Side-chain replacements in a minibinder against phosphoribosyl-ATP pyrophosphatase

The target was phosphoribosyl-ATP pyrophosphatase from Burkholderiales, an enzyme of histidine biosynthesis. Its site was a helical surface with a small, mostly nonpolar patch set among acidic and basic side chains.

The target sequence: MTHDSLSPVAAPAVHSGDALARLAAVIESRKPANGGDADKSYVARLLHKGPDAFLKKIGEEATEVVMAAKDVDHGADASKLVYEVADLWFHSMIALAHYGLAPADVVAELERREGTSGIEEKALRKSLQRAAEEAQP

The starting binder, 92 residues long: MSVEDIIEAYESLDSDEAKEQFVEDLIRLIRKFKRRFKRGDEFAERLKSGGKASQSDVDTVKLAYKMELGNFYLQLSLLPRGTLDFDEDDLE

Structure prediction before any mutation:
């Protein structure tokens, strides 16, 4: 069965590098110091209320990610998981902004970890070589 | 947090306005978590009707309830600060 509809849901895309940068800039603009209007913007409201408000959302969204993943295991559309992870990332980005950080800082840390996983890459190359040798007559 | 802890927190507030806000927020928090626990119940039912529940599925249902309970008690402990945010459904 070919199922072509695994595209992300039409909700704001968190997966694109350009989209993450644009969203980070919007979040930054919603800070009280930058004139964010708590009456007109959800992000501004959370940033105005302070860390208790947006940090508790991370806990809530983590719970929803757990449930969504199991729902997908039981046949729900994979977009349900994407939706909940997007909410988790979104509120995590609000937290980053409050502490003077951005998604680029997270990417830099992940890239640092990738550099330290050369042992894993070597192990992968060994596994591929072994599989190729085992496939020869 | 016990009922006694909630009453003590309420009585320690230094104005009638703060006390009124505390009661409004407590009601909103209870309403919010009644909805969230109901979603947890619906989640448990989906796993049962969708097929045979594995031990991993049962453990995940228990985990989700524990996480929601943790979310509830955390937010209950924040109530006296007046820093919680409530969405449109919570305001009704």
């Amino acid at each position: 069965m070919t199922h072509d509809s695994l595209s992300p849901v039409a909700a704001p895309a968190v997966h694109s590098g350009d989209a993450l940068a644009r969203l980070a800039a919007v979040i930054e603009s919603r800070k009280p110091a930058n004139g964010g209007d708590a009456d007109k913007s959800y992000v501004a409201r959370l940033l105005h209320k302070g860390p208790d408000a947006f940090l508790k959302k991370i806990g809530e969204e983590a719970t929803e990610v757990v449930m969504a993943a199991k729902d997908v295991d039981h046949g729900a559309d994979a977009s349900k998981l994407v939706y909940e992870v997007a909410d988790l990332w979104f509120h995590s980005m609000i937290a980053l902004a409050h502490y003077g950080l951005a998604p680029a800082d997270v990417v830099a840390e992940l890239e640092r970890r990738e550099g330290t996983s050369g042992i894993e890459e070597k192990a992968l190359r060994k596994s591929l070589q072994r599989a190729a040798e085992e496939a020869q007559p | 947090m016990s009922v006694e802890d909630i009453i003590e927190a309420y009585e320690s507030l230094d104005s009638d306005e703060a006390k009124e806000q505390f009661v409004e927020d407590l009601i909103r928090l209870i309403r919010k978590f009644k909805r969230r626990f109901k979603r947890g119940d619906e989640f448990a039912e989906r796993l049962k009707s969708g097929g045979k529940a594995s031990q991993s599925d049962v453990d995940t249902v228990k985990l989700a309830y524990k996480m929601e309970l943790g979310n509830f008690y955390l937010q209950l402990s924040l109530l006296p600060r007046g820093t919680l945010d409530f969405d449109e459904d919570d305001l009704e």

All structures and binding effects were computed, not measured, and may be mistaken. The binder met the site with its second and third helices and the loop after them. Each mutant was made from the best binder so far, called the parent sequence, and compared with it.

The first mutant was E8K/A64V/L74F. Binder Ala64, in helix 3, rested against target Met67, while Glu8 in helix 1 and Leu74 in helix 3 had no lasting contact. With these replacements installed, the binder was predicted to be superior, and it became the parent sequence. Val64 stayed on target Met67, Phe74 reached target Lys56, and Lys8 found no partner. Binder Asp87 also gained a salt bridge to target Lys57. Added nonpolar contact may have helped, though no single replacement could be credited.

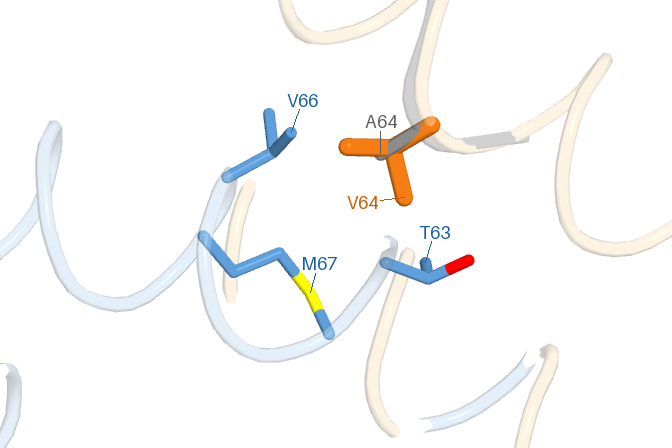
A64V is shown beside target Thr63, Val66 and Met67, with the old side chain gray, the new one orange and target residues blue. Dashes in these pictures mark polar contacts in a single prediction; the description keeps to bonds found in a majority of the models.

F43D/D57S/N71T altered both contacting helices. Binder Phe43 had lain across target Met67, Lys70 and Asp71, Asp57 had paired with target Lys70 and His74, and Asn71 had hydrogen-bonded to target Thr63. The mutant was predicted to engage the target far less strongly than the parent sequence did. It could not be placed reliably, so its contacts were unknown. Exchanging an aromatic ring for an acid near target Asp71 was one plausible cause.

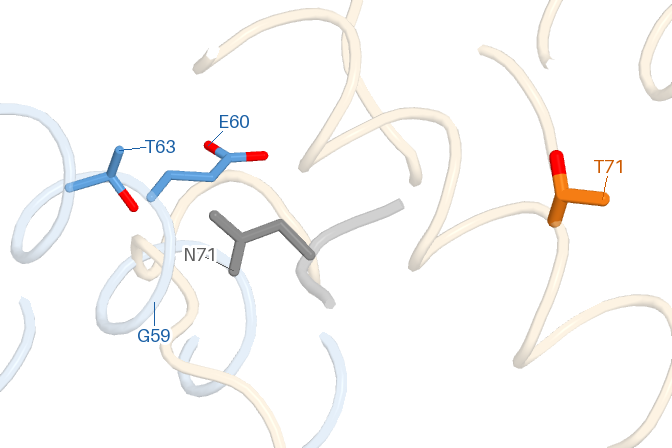
N71T is overlaid on the parent pose, near target Gly59, Glu60 and Thr63.

M67I replaced the helix 3 methionine that nestled against target Ala62, Thr63 and Val66. Modelling indicated a greatly weakened interface. Ile67 only grazed target Gly59 and Thr63, although binder Asn71 gained a hydrogen bond to the backbone of that glycine. The shorter, branched isoleucine probably could not reach across the patch as flexible methionine had.

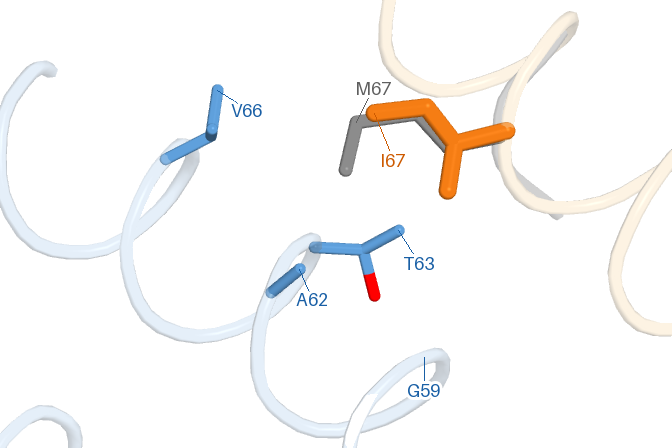
M67I is shown with target Gly59, Ala62, Thr63 and Val66.

D57F/M67Y/L84Y changed the same methionine, along with binder Asp57, the partner of target Lys70 and His74, and loop residue Leu84, whose backbone bonded to target Lys49. Predicted engagement faded sharply. No dependable arrangement of the complex emerged. The aromatic rings may have been hard to accommodate, and phenylalanine could not supply the aspartate's salt bridge, but these effects were inseparable.

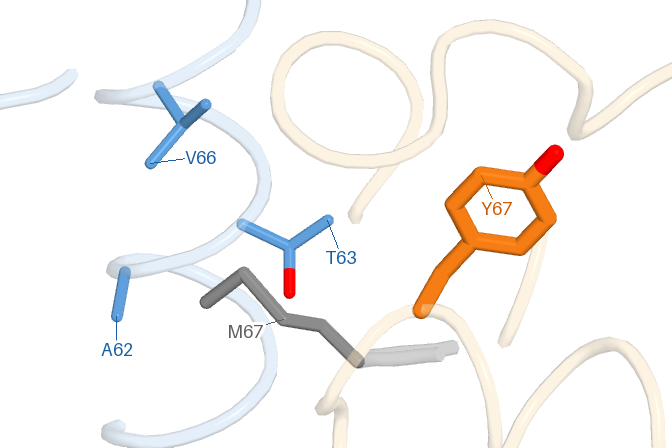
M67Y is overlaid on the parent pose, beside target Ala62, Thr63 and Val66.

Q75R replaced a helix 3 glutamine that leaned on target Lys56 and hydrogen-bonded to target Glu60. The computed interaction suffered badly. Arg75 formed a salt bridge with that glutamate but brought positive charge close to the lysine, and binder Thr83 lost its hold on target Asp52. Between opposite charges, a neutral amide was probably the better compromise.

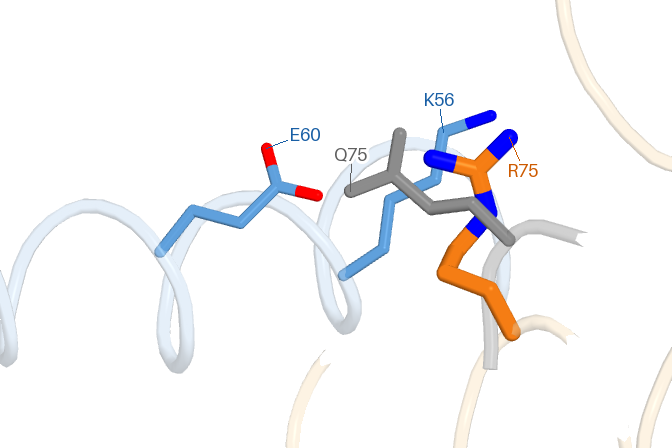
Q75R is shown with target Lys56 and Glu60.

In T60E/L78F/D90E, the old helix 3 residues Thr60 and Leu78 had touched target Lys70 and Asp52 respectively, and loop residue Asp90 had brushed target Lys56. These replacements were expected to give a far inferior binder. Its position on the target was uncertain, leaving no contacts to explain the loss or assign it to one replacement.

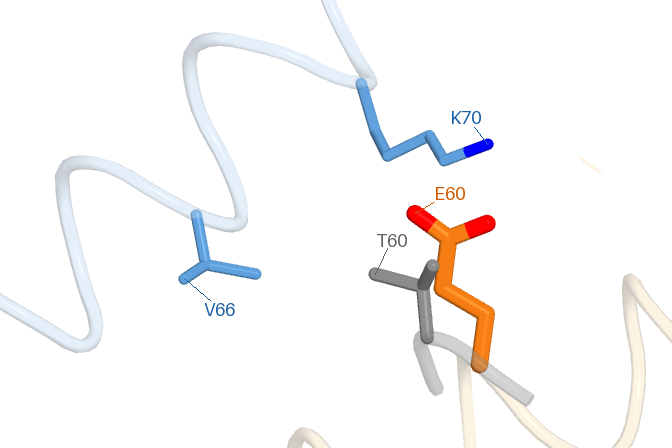
T60E is overlaid on the parent pose, next to target Val66 and Lys70.

L47R changed a helix 2 leucine that lay against target Lys70 and His74. Modelled engagement was much weaker than that of the parent sequence. Arg47 kept contact with the histidine and formed a salt bridge to target Asp71, but left the lysine. A lysine's hydrocarbon stem offers a packing surface, and leucine probably suited it better than another positive side chain.

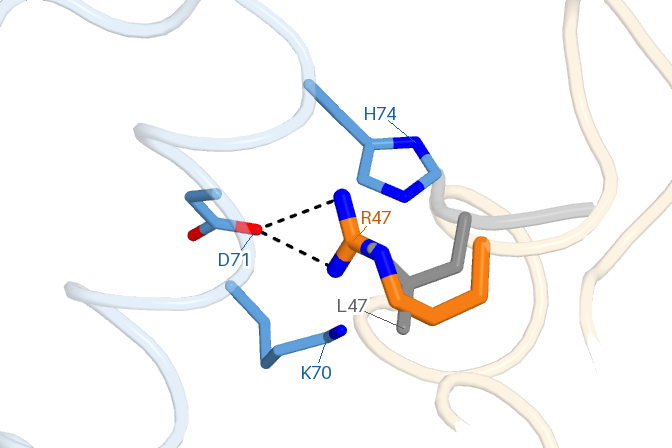
L47R is shown with target Lys70, Asp71 and His74.

R36N/D57E/N71K exchanged polar residues. Binder Arg36 had touched target Glu60 and paired with target Glu64, Asp57 had held target Lys70 and His74, and Asn71 had bonded to target Thr63. The calculation pointed to a severely weakened interface. It gave no trustworthy placement. Removing the arginine's charge or lengthening the other side chains could each have spoiled the fit.

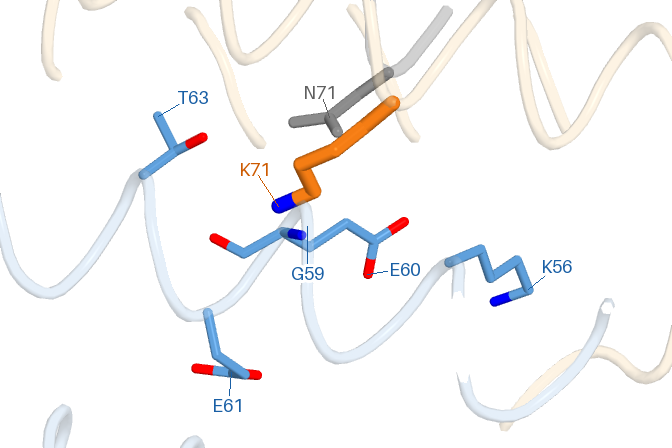
N71K is overlaid on the parent pose, among target Lys56, Gly59, Glu60, Glu61 and Thr63.

G40V added a side chain at a helix 2 position that had made no consistent contact. Predicted engagement intensified greatly, and this mutant became the parent sequence. Val40 only skimmed target Met67, while binder Val64 gained contact with target Val66 and binder Glu68 lost its hydrogen bond to target Thr63. These small shifts hardly explained so large a gain. Replacing flexible glycine may have steadied the helix or improved its seating beside the nonpolar patch.

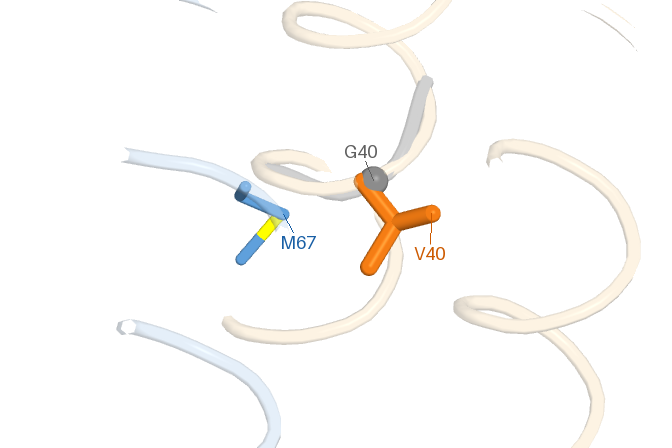
G40V is shown with target Met67.

R39K/S56N/T83S made conservative exchanges. Binder Arg39 had formed a salt bridge with target Glu64, Ser56 had hydrogen-bonded to target Lys70, and Thr83 had both touched and bonded to target Asp52. The modelled interaction suffered. Asn56 preserved its bond, but Lys39 had no stable partner and Ser83 made only glancing contact with target Lys49 and Asp52. Either loss could have mattered, despite the similar chemistry.

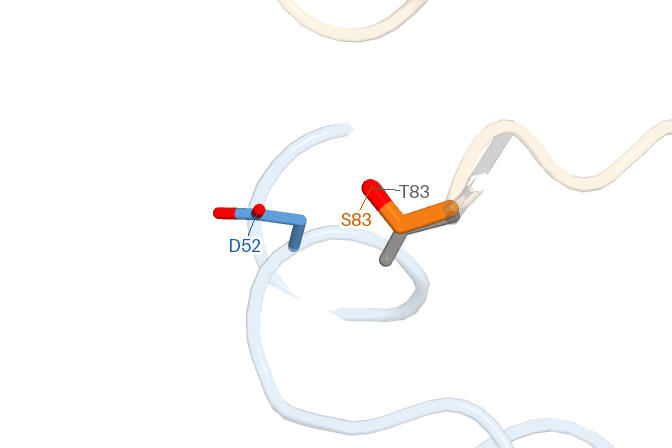
T83S is shown with target Asp52.

E68G removed a helix 3 side chain that rested on target Thr63. With glycine installed, the binder was predicted to be far inferior. Position 68 lost contact, and farther away binder Leu84 let go of target Lys49 and Lys56. Lost packing and a more flexible helix were both plausible causes.

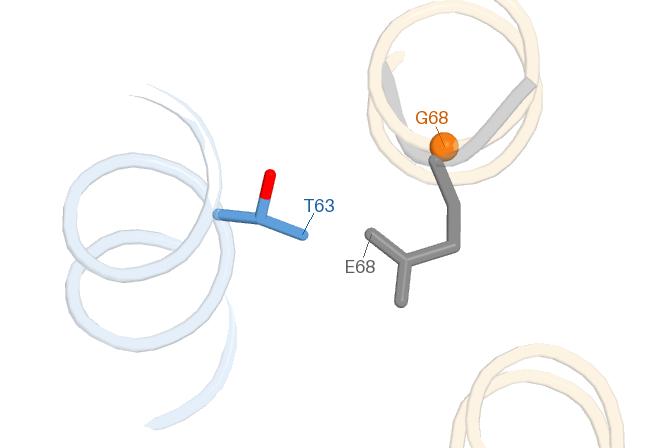
E68G is shown with target Thr63.

K52G/L78A/D85V altered the edges of the interface. Binder Lys52 had grazed target His74, and Leu78 had touched target Asp52. Loop residue Asp85 had formed salt bridges with target Arg45 and Lys49 and a backbone hydrogen bond to target Lys56. The mutant was predicted to engage about as strongly as the parent sequence, which was retained. Gly52 lost contact, Ala78 still reached its partner, and Val85 kept the backbone bond while lying against target Arg45, Leu46 and Lys49. Nonpolar contact may have offset the missing salt bridges.

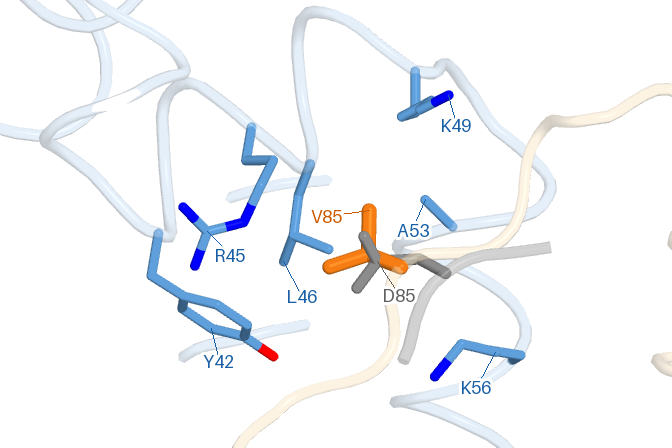
D85V is shown with target Tyr42, Arg45, Leu46, Lys49, Ala53 and Lys56.

K32E/R39N/T60Y replaced binder Lys32 and Arg39, the helix 2 partners of target Glu60 and Glu64, and Thr60, which sat against target Lys70. Computed engagement fell steeply. No convincing bound structure was found. Reversing one positive charge and removing another opposite the glutamates was a likely cause, although the bulky tyrosine could have contributed.

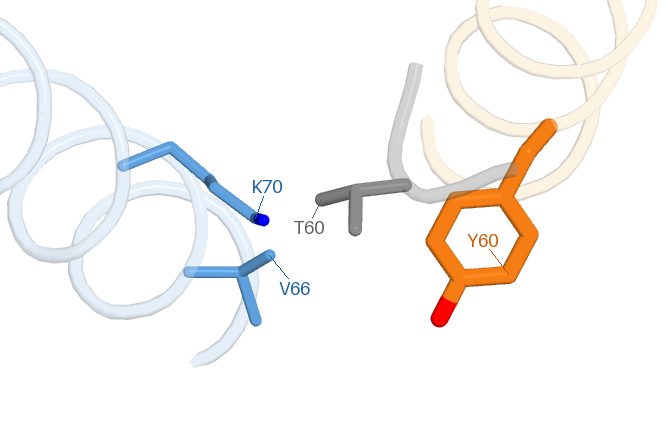
T60Y is overlaid on the parent pose, beside target Val66 and Lys70.

R46E reversed the charge of a helix 2 arginine that paired with target Asp71 but also lay near target Lys80. The predicted interaction suffered heavily. Glu46 faced the aspartate with a like charge and gained no bridge to the lysine, while the binder's loop lost backbone bonds to target Lys49 and Lys56. The aspartate appeared to determine which charge belonged here.

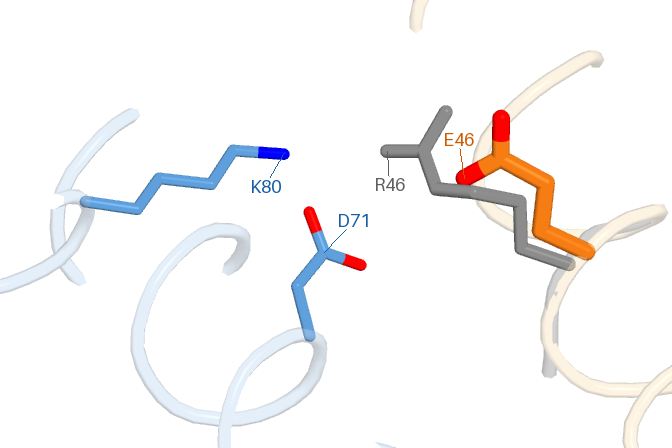
R46E is shown with target Asp71 and Lys80.

V64E changed the helix 3 valine that contacted target Val66 and Met67. The result was expected to be a much poorer binder. Glu64 still touched both and also reached target Thr63, but binder Met67 slipped off target Val66 and binder Asn71 lost its bond to target Thr63. New hydrogen bonds to that threonine from binder Arg36 and Glu68 did not compensate. Pressing a charge against nonpolar surface was probably costly.

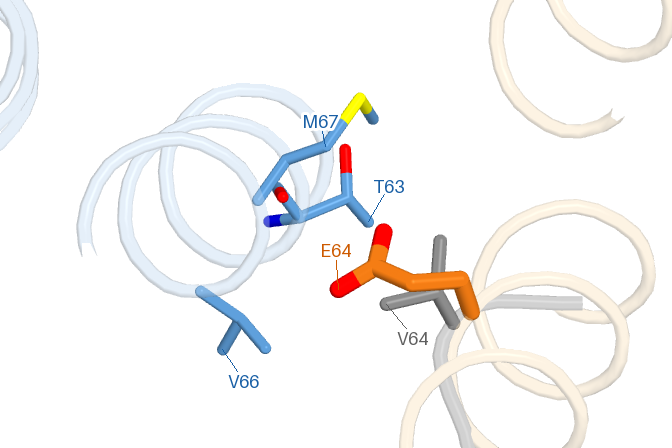
V64E is shown with target Thr63, Val66 and Met67.

K32F replaced the helix 2 lysine that paired with target Glu60 while sitting close to target Lys56. In the prediction, the mutant engaged far less strongly than the parent sequence. Phe32 lay against the glutamate with no charge to offer, and binder Asp87 lost its bridge to target Lys57. The original attraction had apparently outweighed the nearby repulsion.

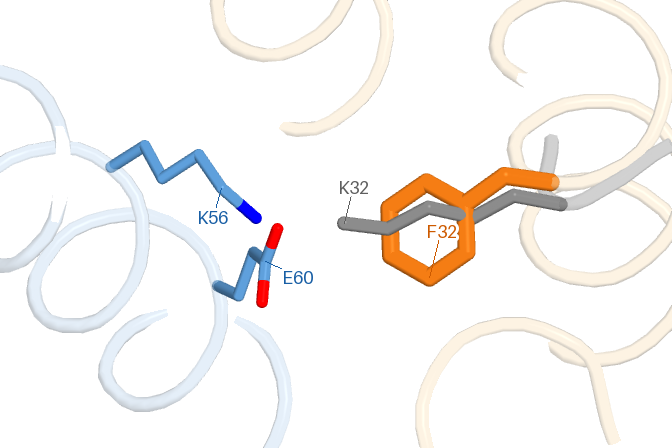
K32F is shown with target Lys56 and Glu60.

L78F, now on its own, enlarged the helix 3 leucine that touched target Asp52. Modelling left the interface about as strong as before, and the parent sequence was kept. Phe78 contacted target Asp52 and Lys56, while binder Leu84 moved off that lysine. The position seemed tolerant, which suggested that the loss with T60E/L78F/D90E, made from an earlier parent sequence, owed more to the other replacements.

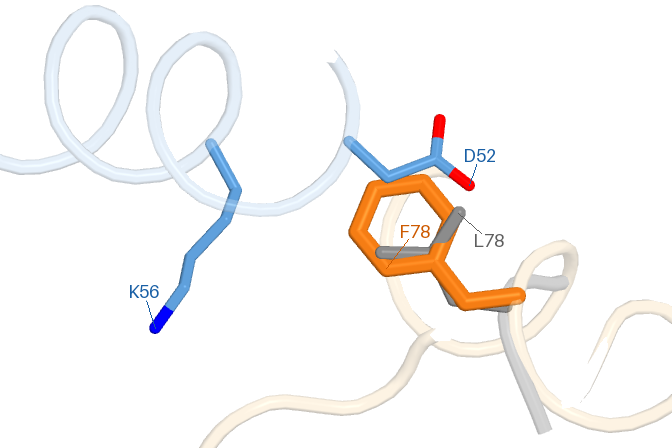
L78F is shown with target Asp52 and Lys56.

In V64L/D85Y/F86D, binder Val64 had rested on target Val66 and Met67, Asp85 had held target Arg45, Lys49 and Lys56, and Phe86 had brushed that arginine. Expected engagement faded markedly. Leu64 kept its partners and added target Thr63, and Asp86 paired with target Arg45. Tyr85, however, made no lasting contact, and binder Thr83 left target Asp52. A displaced loop or crowding at position 64 could have been responsible.

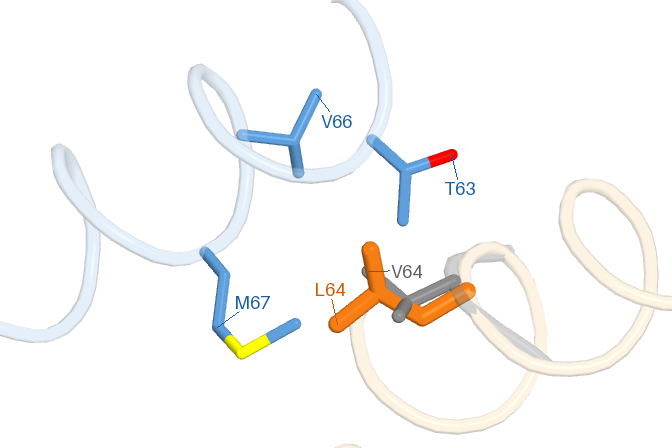
V64L is shown with target Thr63, Val66 and Met67.

E68D/Q75Y/L78Y lay entirely in helix 3, where Glu68 had touched target Thr63, Gln75 target Lys56 and Glu60, and Leu78 target Asp52. The computed interaction suffered greatly. Asp68 scarcely reached the threonine, and although both tyrosines kept the old partners, binder Asp85 lost its backbone bond to target Lys56. Earlier mutants made positions 68 and 75 the likelier causes, without settling the matter.

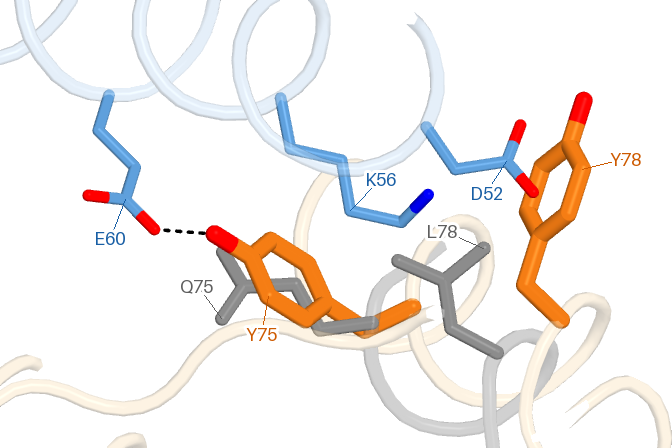
Q75Y and L78Y are shown with target Asp52, Lys56 and Glu60.

The best design overall carried E8K/G40V/A64V/L74F. It had a confidently modelled interface and was predicted to bind far better than the starting binder.

Its sequence: MSVEDIIKAYESLDSDEAKEQFVEDLIRLIRKFKRRFKRVDEFAERLKSGGKASQSDVDTVKLVYKMELGNFYFQLSLLPRGTLDFDEDDLE

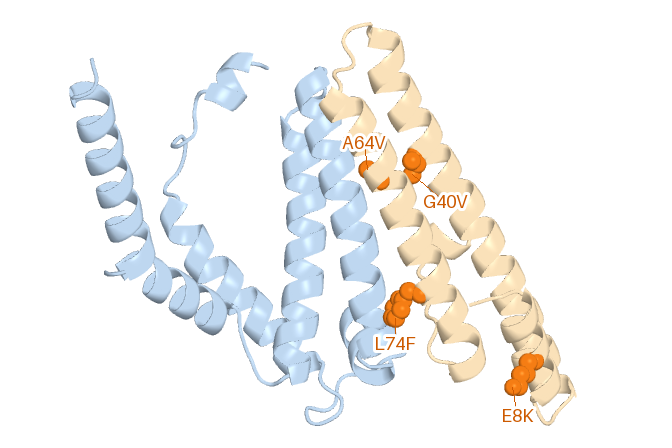
The whole final complex is shown with the target pale blue, the binder pale orange and side chains that differ from the start as orange spheres.

The predictions favored a nonpolar center, with binder Phe43, Val64 and Met67 covering the target surface from Ala62 to Lys70, and binder Leu47 beside target Lys70 and His74. Valine in place of glycine at binder position 40 was the only gain traced to a single replacement. Lys8, Val64 and Phe74 were favored as a group.

Around that center, the predictions favored positive side chains at binder positions 32, 36, 39 and 46, facing target Glu60, Glu64 and Asp71, with the clearest evidence at 32 and 46. In helix 3 they preferred the reach of Glu68 and the neutral amide of Gln75. Binder Asp57, Thr60, Asn71 and Thr83 also looked worth keeping, though they were changed only in combinations. Position 78 accepted smaller and larger nonpolar side chains, and position 85 accepted valine in a mutant that kept its backbone bond to target Lys56.

The binder changes to avoid, by these predictions, were an acid at 46 or 64, isoleucine at 67, glycine at 68, loss of the positive charge at 32, and arginine at 47 or 75, where even a new salt bridge came with much weaker predicted binding.